Q: The target is the HTH hxlR-type domain-containing protein from Duganella lactea.

Target sequence: MARNILSDRLRKLVDAGVLQMQMASDGTSYQEYVLTAQGESLFPVMVALRQWGERHLFAKGERHSVLVDRNTGKAIPQMRPHAVDGAVLPAGRTEVRKVR

Starting minibinder: QSKKEILEKLGDIIILYPGALEKGSIKVDIDDDDDDDDDEDDDDKLFNLYKNVIEKNNGSESIIEMLKVYKKIFKALKKILEQ

A model of the two together, with the target as the first chain:
Amino acid sequence: MARNILSDRLRKLVDAGVLQMQMASDGTSYQEYVLTAQGESLFPVMVALRQWGERHLFAKGERHSVLVDRNTGKAIPQMRPHAVDGAVLPAGRTEVRKVR
Amino acid sequence: QSKKEILEKLGDIIILYPGALEKGSIKVDIDDDDDDDDDEDDDDKLFNLYKNVIEKNNGSESIIEMLKVYKKIFKALKKILEQ
């Protein structure tokens, strides 16, 4: 059996709890990898990364794909953290604290 | 855990996660052999292998264009983290 780099990388994501593996039931050589609930919870993180890349990594006028709402065809509003009062929470108002 | 190992895991998430989300699953033929080009960057190898899997499974060009943005994102982050 020859080395399969992609399969090895997918198995690492299984070990991390992001994916889970399913074997094809029809006897084929395919392995199927699906998102876990933990993996699905990464969606907001991936959206933020995509928005950052779309904003910063392309020259003016350079064509690239954009993440959109399927129903409206419009870009997803910029993801931002909010304070309890609903205002946008700037980084300078955040800190990491040890939980007692 | 080494810096290289951490960056590899980050790249795996950034490149592979969007495809799994969009298609509902990633299907890999365990009998396929990989081409190994020693001059190719490991991140480029992963991207090209996944692109080939998408193309073999009748994946759309829009999924590939989506993944190109994620590849660019990872390369930018990797460069920052390796400073």
């Amino acid at each position: 059996m020859a080395r399969n780099i992609l399969s090895d990388r997918l198995r690492k994501l299984v070990d991390a709890g992001v994916l889970q593996m399913q074997m094809a039931s029809d006897g084929t050589s395919y392995q199927e990898y699906v998102l876990t609930a933990q993996g699905e919870s990464l969606f907001p993180v991936m959206v933020a990364l995509r928005q950052w890349g779309e904003r910063h990594l392309f020259a003016k006028g350079e064509r690239h794909s954009v993440l959109v709402d399927r129903n409206t065809g419009k870009a997803i509003p910029q993801m931002r953290p909010h304070a309890v009062d609903g205002a946008v929470l700037p980084a300078g108002r955040t800190e990491v604290r040890k939980v007692r | 855990q080494s810096k290289k190992e951490i960056l590899e895991k980050l790249g795996d998430i950034i490149i592979l996660y969007p495809g799994a989300l969009e298609k509902g699953s990633i299907k890999v033929d365990i009998d396929d052999d990989d081409d190994d080009d020693d001059d190719e960057d490991d991140d480029d190898k992963l991207f090209n292998l996944y692109k080939n899997v998408i193309e073999k499974n009748n994946g759309s060009e829009s999924i590939i264009e989506m993944l190109k943005v994620y590849k660019k994102i990872f390369k930018a982050l990797k460069k920052i983290l390796e400073q």

Every structure and binding outcome here is a prediction, and nothing has been measured.

What does I13V/V28W/E65H/I73A do to the binder? I13 grazes target L13 and M46, V28 meets target L6 and pairs backbones with Q31, E65 hydrogen-bonds to target S65, and I73 rests on target W52, G53 and L57.

A: It is predicted to be damaging, with no reliable placement on the target. Tryptophan may crowd the strand pairing, or alanine may leave a hydrophobic gap, but the mutations cannot be judged separately.

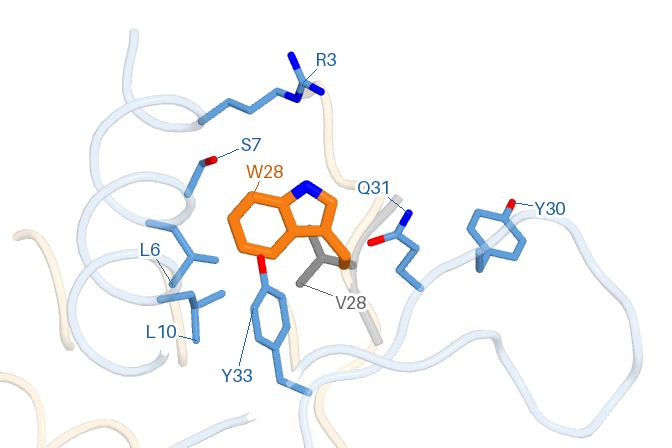
Binder V28W near target L6, Q31 and Y33, with the old side chain gray, the new one orange and target residues blue. These views use one predicted model apiece and draw its polar contacts as dashes; only those that persist from model to model count as bonds in the text.

Q: And D34W? This loop aspartate touches target N4 and hydrogen-bonds to the backbone of target I5.

A: The mutation is predicted to be tolerated, with no real gain. Tryptophan only brushes target A2, R3 and N4, and binder D29 and I30 lose hydrogen bonds to target S29, suggesting that these loop contacts are dispensable.

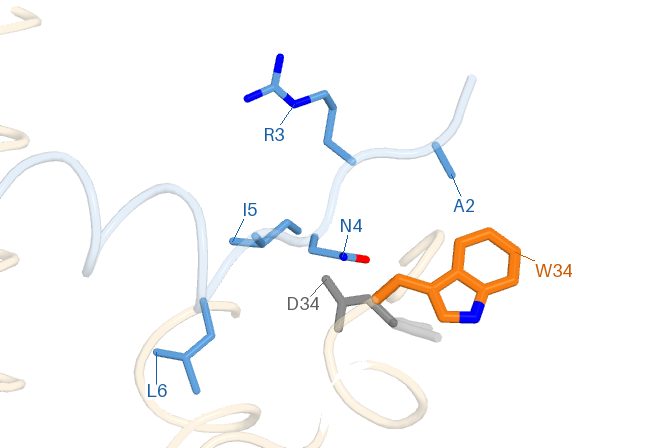
Binder D34W beside target A2, R3, N4 and I5.

Q: What about I13Q, where the first helix lightly touches target L13 and M46?

A: This mutant is far less likely to bind, by the model, and has no trustworthy pose. The slight contact does not explain so large an effect. Perhaps a polar amide is costly in these greasy surroundings, or isoleucine supports the binder's own fold.

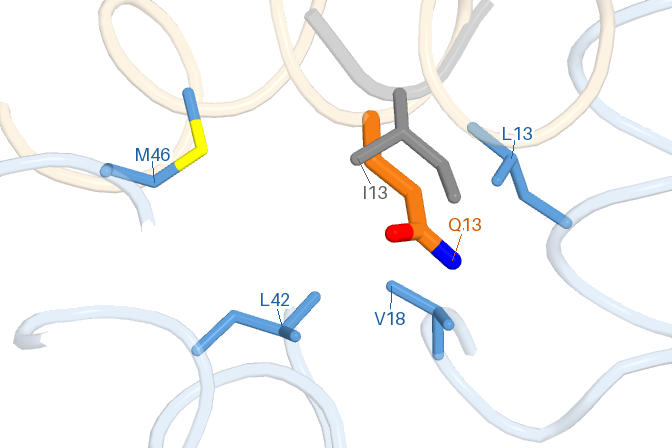
Binder I13Q with target L13, L42 and M46.

Q: How does A20I fare? The alanine, in the same helix, hardly reaches target L19 and L35.

A: The modelled interface improves, making this the best design so far. Isoleucine sits against target L19, V34 and L35, probably filling hydrophobic space that a methyl group leaves empty. The binder's strand contacts also shift, with V28 trading target L6 for Y33.

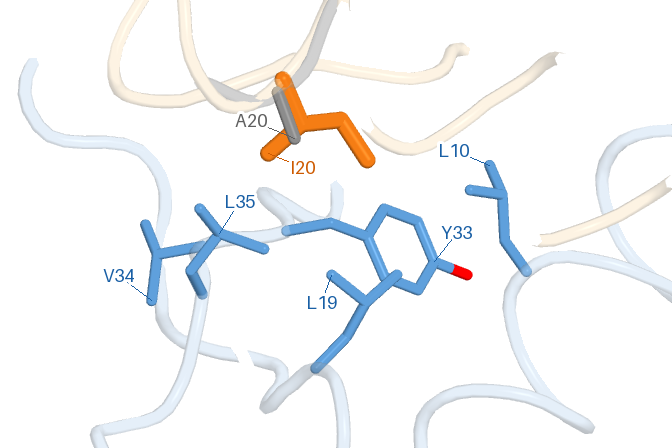
Binder A20I with target L19, V34 and L35.

Q: With I20 in place, what comes of L49R? This leucine in the second helix lies against target N4 and L6.

A: It is predicted to be advantageous and is kept. Arginine touches the same residues, presumably through its aliphatic stem, while hydrogen bonds return between binder D29 and target S29, and between binder D34 and target I5. Its own contacts do not explain the gain.

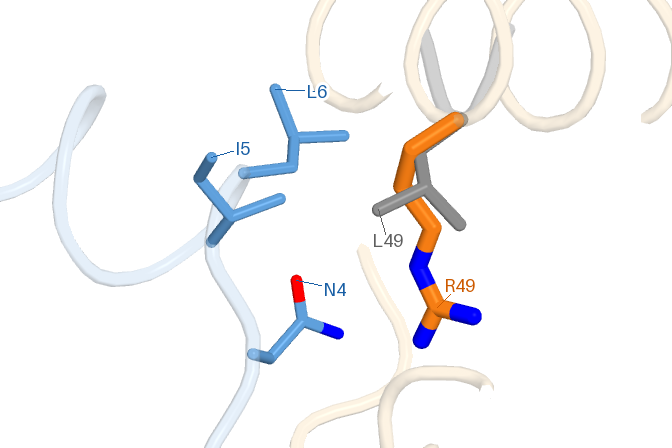
Binder L49R near target N4, I5 and L6.

Q: Consider I20F/I26K/K27E/I73Y. I20 contacts target L19, V34 and L35, I26 pairs backbones with target Y33, K27 lies along target Y30 and E32, and I73 covers target W52, G53 and L57.

A: The modelled interface deteriorates severely, leaving no dependable pose. Glutamate could repel target E32, and either new ring might be too bulky, though no single cause is isolated.

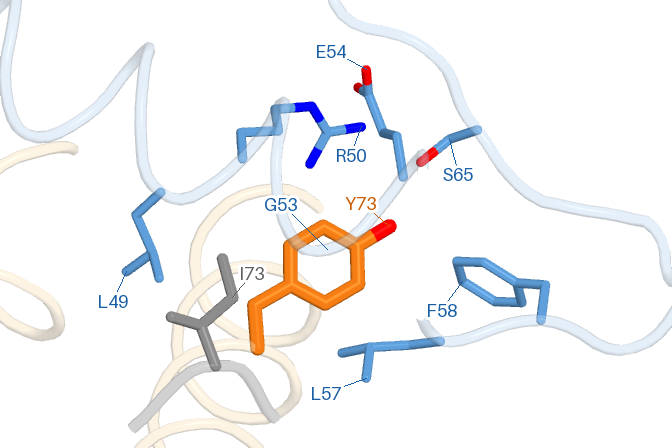
Binder I73Y among target L49, G53, L57 and F58.

Q: What of I26V/K27V/K45R/V69F? Besides those strand contacts of I26 and K27, K45 touches target I5, and V69 meets target R50 and F58.

A: By the model, this mutant is more likely to bind, and it becomes the best design so far. V26 keeps the backbone pairing and packs against target L10 and Y33, while V27 and R45 retain their predecessors' partners. F69 spreads across target R50, G53, E54 and F58. Valines suit a strand, and a ring can cover the space over a glycine, so either may contribute.

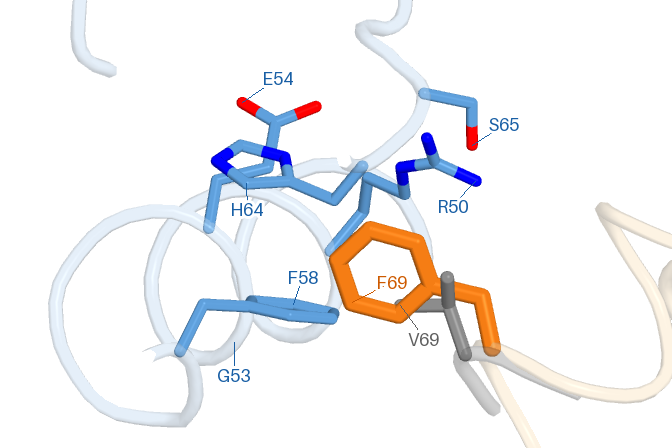
Binder V69F with target R50, G53, E54 and F58.

Q: Building on that, how does I14A/L46R/E65A/K72F do? I14 touches target L49, L46 sits against target I5, L6 and R9, E65 skims target S65, and K72 leans on target L57 and F58.

A: It is predicted to be highly damaging, and no convincing complex emerges. Possible causes include lost hydrophobic bulk at binder position 14 and a new positive charge beside target R9.

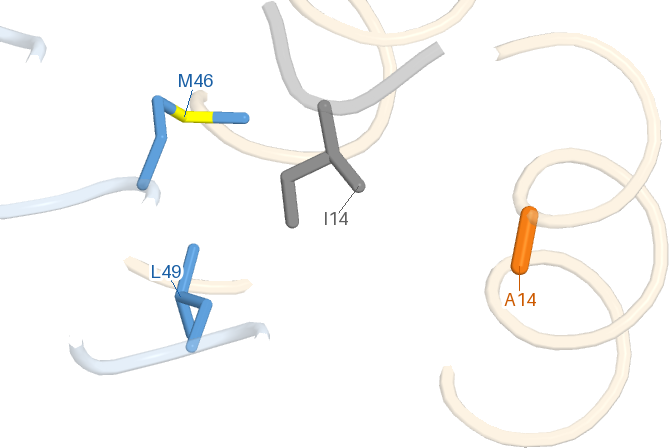
Binder I14A near target M46 and L49, with the mutant overlaid on the earlier design's pose.

Q: And I20L/V28F/L77W/I80V? I20 meets target L19, V34 and L35, V28 nestles among target L6, L10 and Y33, and L77 and I80 both touch target W52.

A: Binding becomes far less likely, by the model. L20 misses target V34, F28 leaves target L6 and L10 for S7, and V80 makes no lasting contact, although W77 adds target L49. Binder V26 also loses its packing, so the larger ring at 28 may disturb the strand, but the other mutations could share the blame.

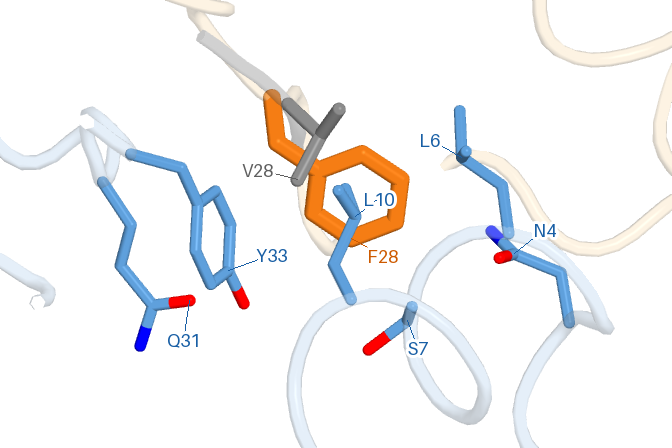
Binder V28F near target L6, S7, L10 and Y33.

Q: What happens with D32E, in the loop, where the backbone hydrogen-bonds to target N4?

A: The modelled interface is essentially unchanged, and the mutation is not adopted. The bond persists, as expected when it comes from the main chain.

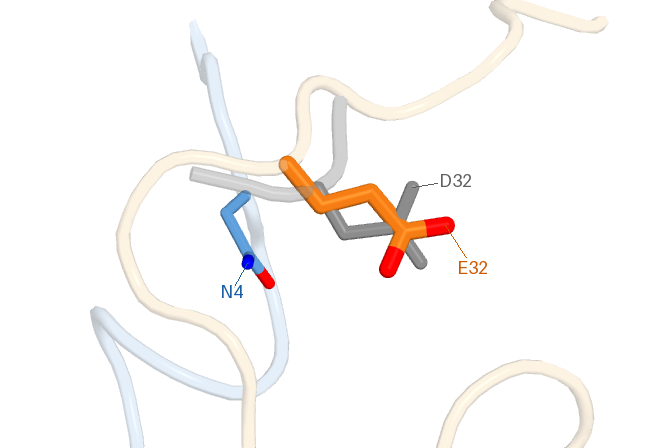
Binder D32E beside target N4.

Q: Take E8D/Y17S/R45F/F69Y. E8 forms salt bridges with target R9 and K12. Y17 packs among target L35, L42, F43 and M46 and hydrogen-bonds to the backbone around target G39. R45 touches target I5, and F69 spans target R50 to F58.

A: The model predicts heavy damage and cannot dock this mutant with confidence. Losing the well-embedded tyrosine is a plausible cause, since serine has neither its surface nor its reach. The shorter acid or the other mutations may also matter.

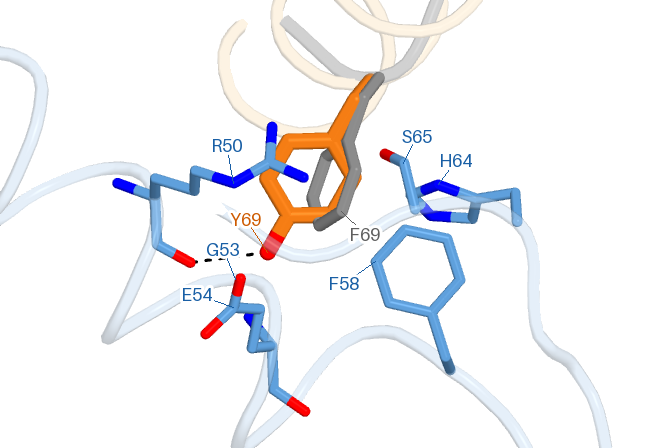
Binder F69Y with target R50, G53, E54 and F58.

Q: What does P18V do? The proline, in the first helix, rests on target M46.

A: The modelled interface deteriorates sharply. Valine scarcely reaches that methionine, binder E8 loses its salt bridge to target K12, and binder D12 and I20 slip off target L13 and V34. Changes so widespread suggest that proline shapes the helix and positions its neighbors.

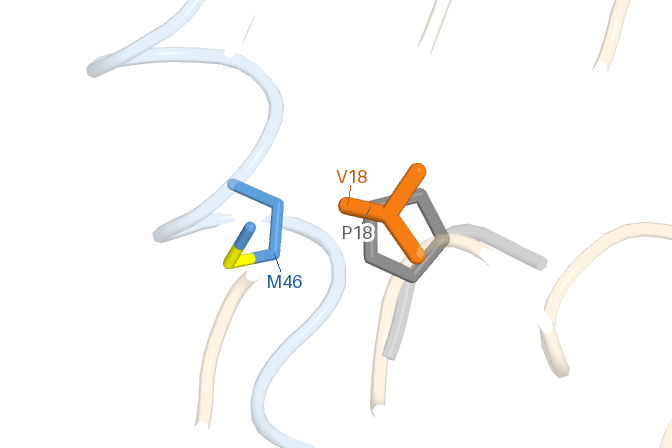
Binder P18V next to target M46.

Q: How about D12E/E65D/M66Y/F69Y? D12 forms a salt bridge with target R9 and touches L13, E65 and M66 graze target S65 and R50 respectively, and F69 covers target R50, G53, E54 and F58.

A: This mutant is much less likely to bind, by the model, with no credible pose. The tyrosines may crowd the area around target R50. F69Y has appeared in another heavily damaged mutant, but without a test alone it remains only a suspect.

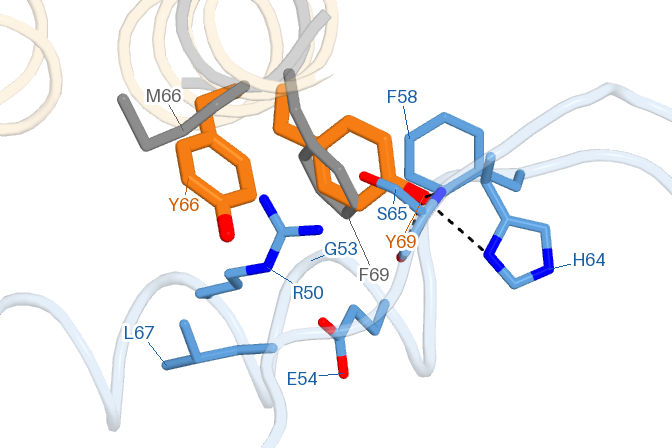
Binder F69Y and M66Y near target R50, F58, H64 and S65.

Q: And D33E, at a loop position that just brushes target R3?

A: It is predicted to be tolerated, and the best design so far stands. Glutamate makes the same faint contact, so the added length seems to offer nothing.

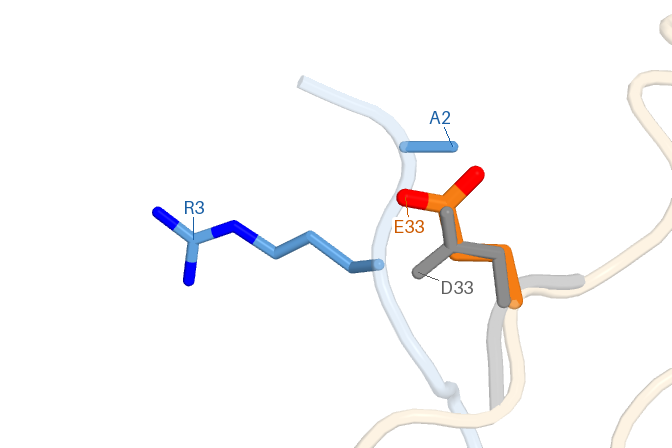
Binder D33E near target A2 and R3.

Q: What follows from Y50F/F69L/K72E/I73R? Y50 touches target L6, F69 spans target R50 to F58, K72 meets target L57 and F58, and I73 sits on target L49, W52, G53 and L57.

A: The predicted damage is large. F50 keeps its contact, but L69 holds only target F58 and H64, and E72 barely reaches target L57. R73 leaves target L49 and W52 and brings its positive charge close to target R50. Repulsion and lost hydrophobic cover together are a likely explanation.

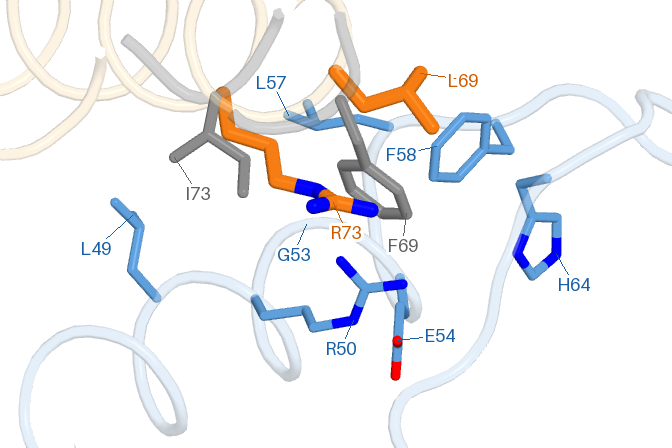
Binder I73R and F69L with target R50, G53, L57 and F58.

Q: What about D32E/R49F/M66D/K72R? The D32 backbone bonds to target N4, R49 touches target L6, M66 grazes target R50, and K72 lies on target L57 and F58.

A: The combination is predicted to be advantageous and is carried forward. E32 keeps its backbone bond, and F49 contacts target N4 and L6. D66 forms a salt bridge with target R50, while R72 forms one with target E62 and hydrogen-bonds to the backbone of target L57. Complementary charges plausibly help, although the ring may too. D32E alone made little difference.

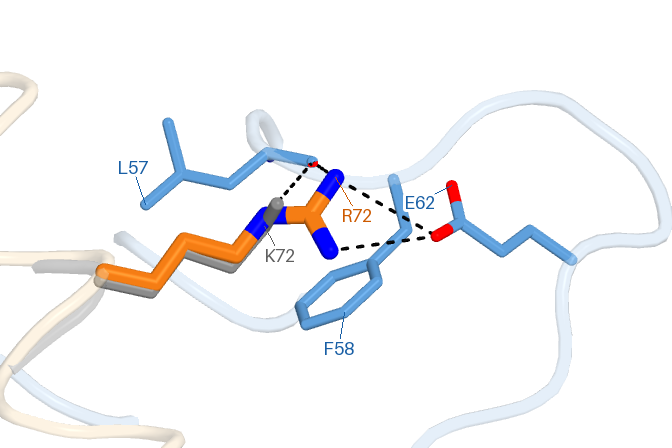
Binder K72R with target L57, F58 and E62.

Q: Which design is best overall?

A: That last mutant, which carries A20I/I26V/K27V/D32E/K45R/L49F/M66D/V69F/K72R. By the model, it is far more likely to bind than the starting design, and its interface is confidently predicted.

Final sequence: QSKKEILEKLGDIIILYPGILEKGSVVVDIDEDDDDDDDEDDDDRLFNFYKNVIEKNNGSESIIEDLKFYKRIFKALKKILEQ

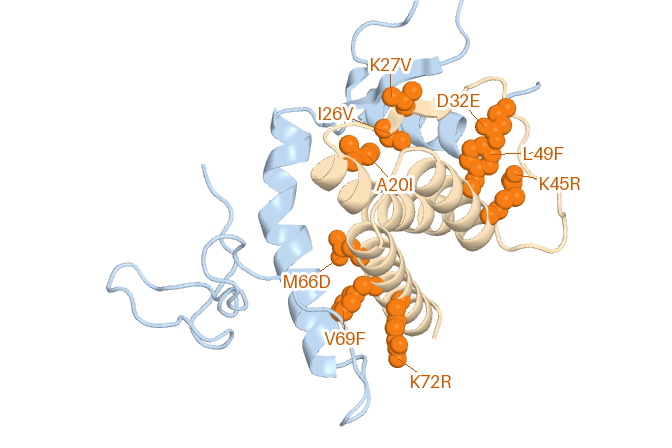
The whole final complex, with the target pale blue, the binder pale orange and side chains that differ from the start as orange spheres.

Q: So what does this target want from a binder?

A: In the binder's first helix, the predictions favor acids at 8 and 12 facing target R9, tyrosine at 17 reaching toward target G39 and F43, and isoleucine at 20 against target L19 and L35. I13 and P18 are worth keeping, since a single replacement of either is predicted to be very damaging.

The favored binder strand has compact, branched residues at 26 to 28 and pairs backbones with target Q31 and Y33. In the second helix, binder L46, F49 and Y50 cover target L6, though arginine also serves at 49. Binder loop positions 32 to 34 appear forgiving.

In the third helix, the predictions favor phenylalanine at 69 and isoleucine at 73 over target G53, with aliphatic side chains at 77 and 80 on target W52. These are flanked by an acid at 66 for target R50 and arginine at 72 for target E62.

They lean against large rings at binder position 28, shrinking binder I14 or Y17, and placing positive charge beside target R9 or R50. These warnings, like the preferences at 26, 27, 66, 69 and 72, are less certain because they rest on mutations made together.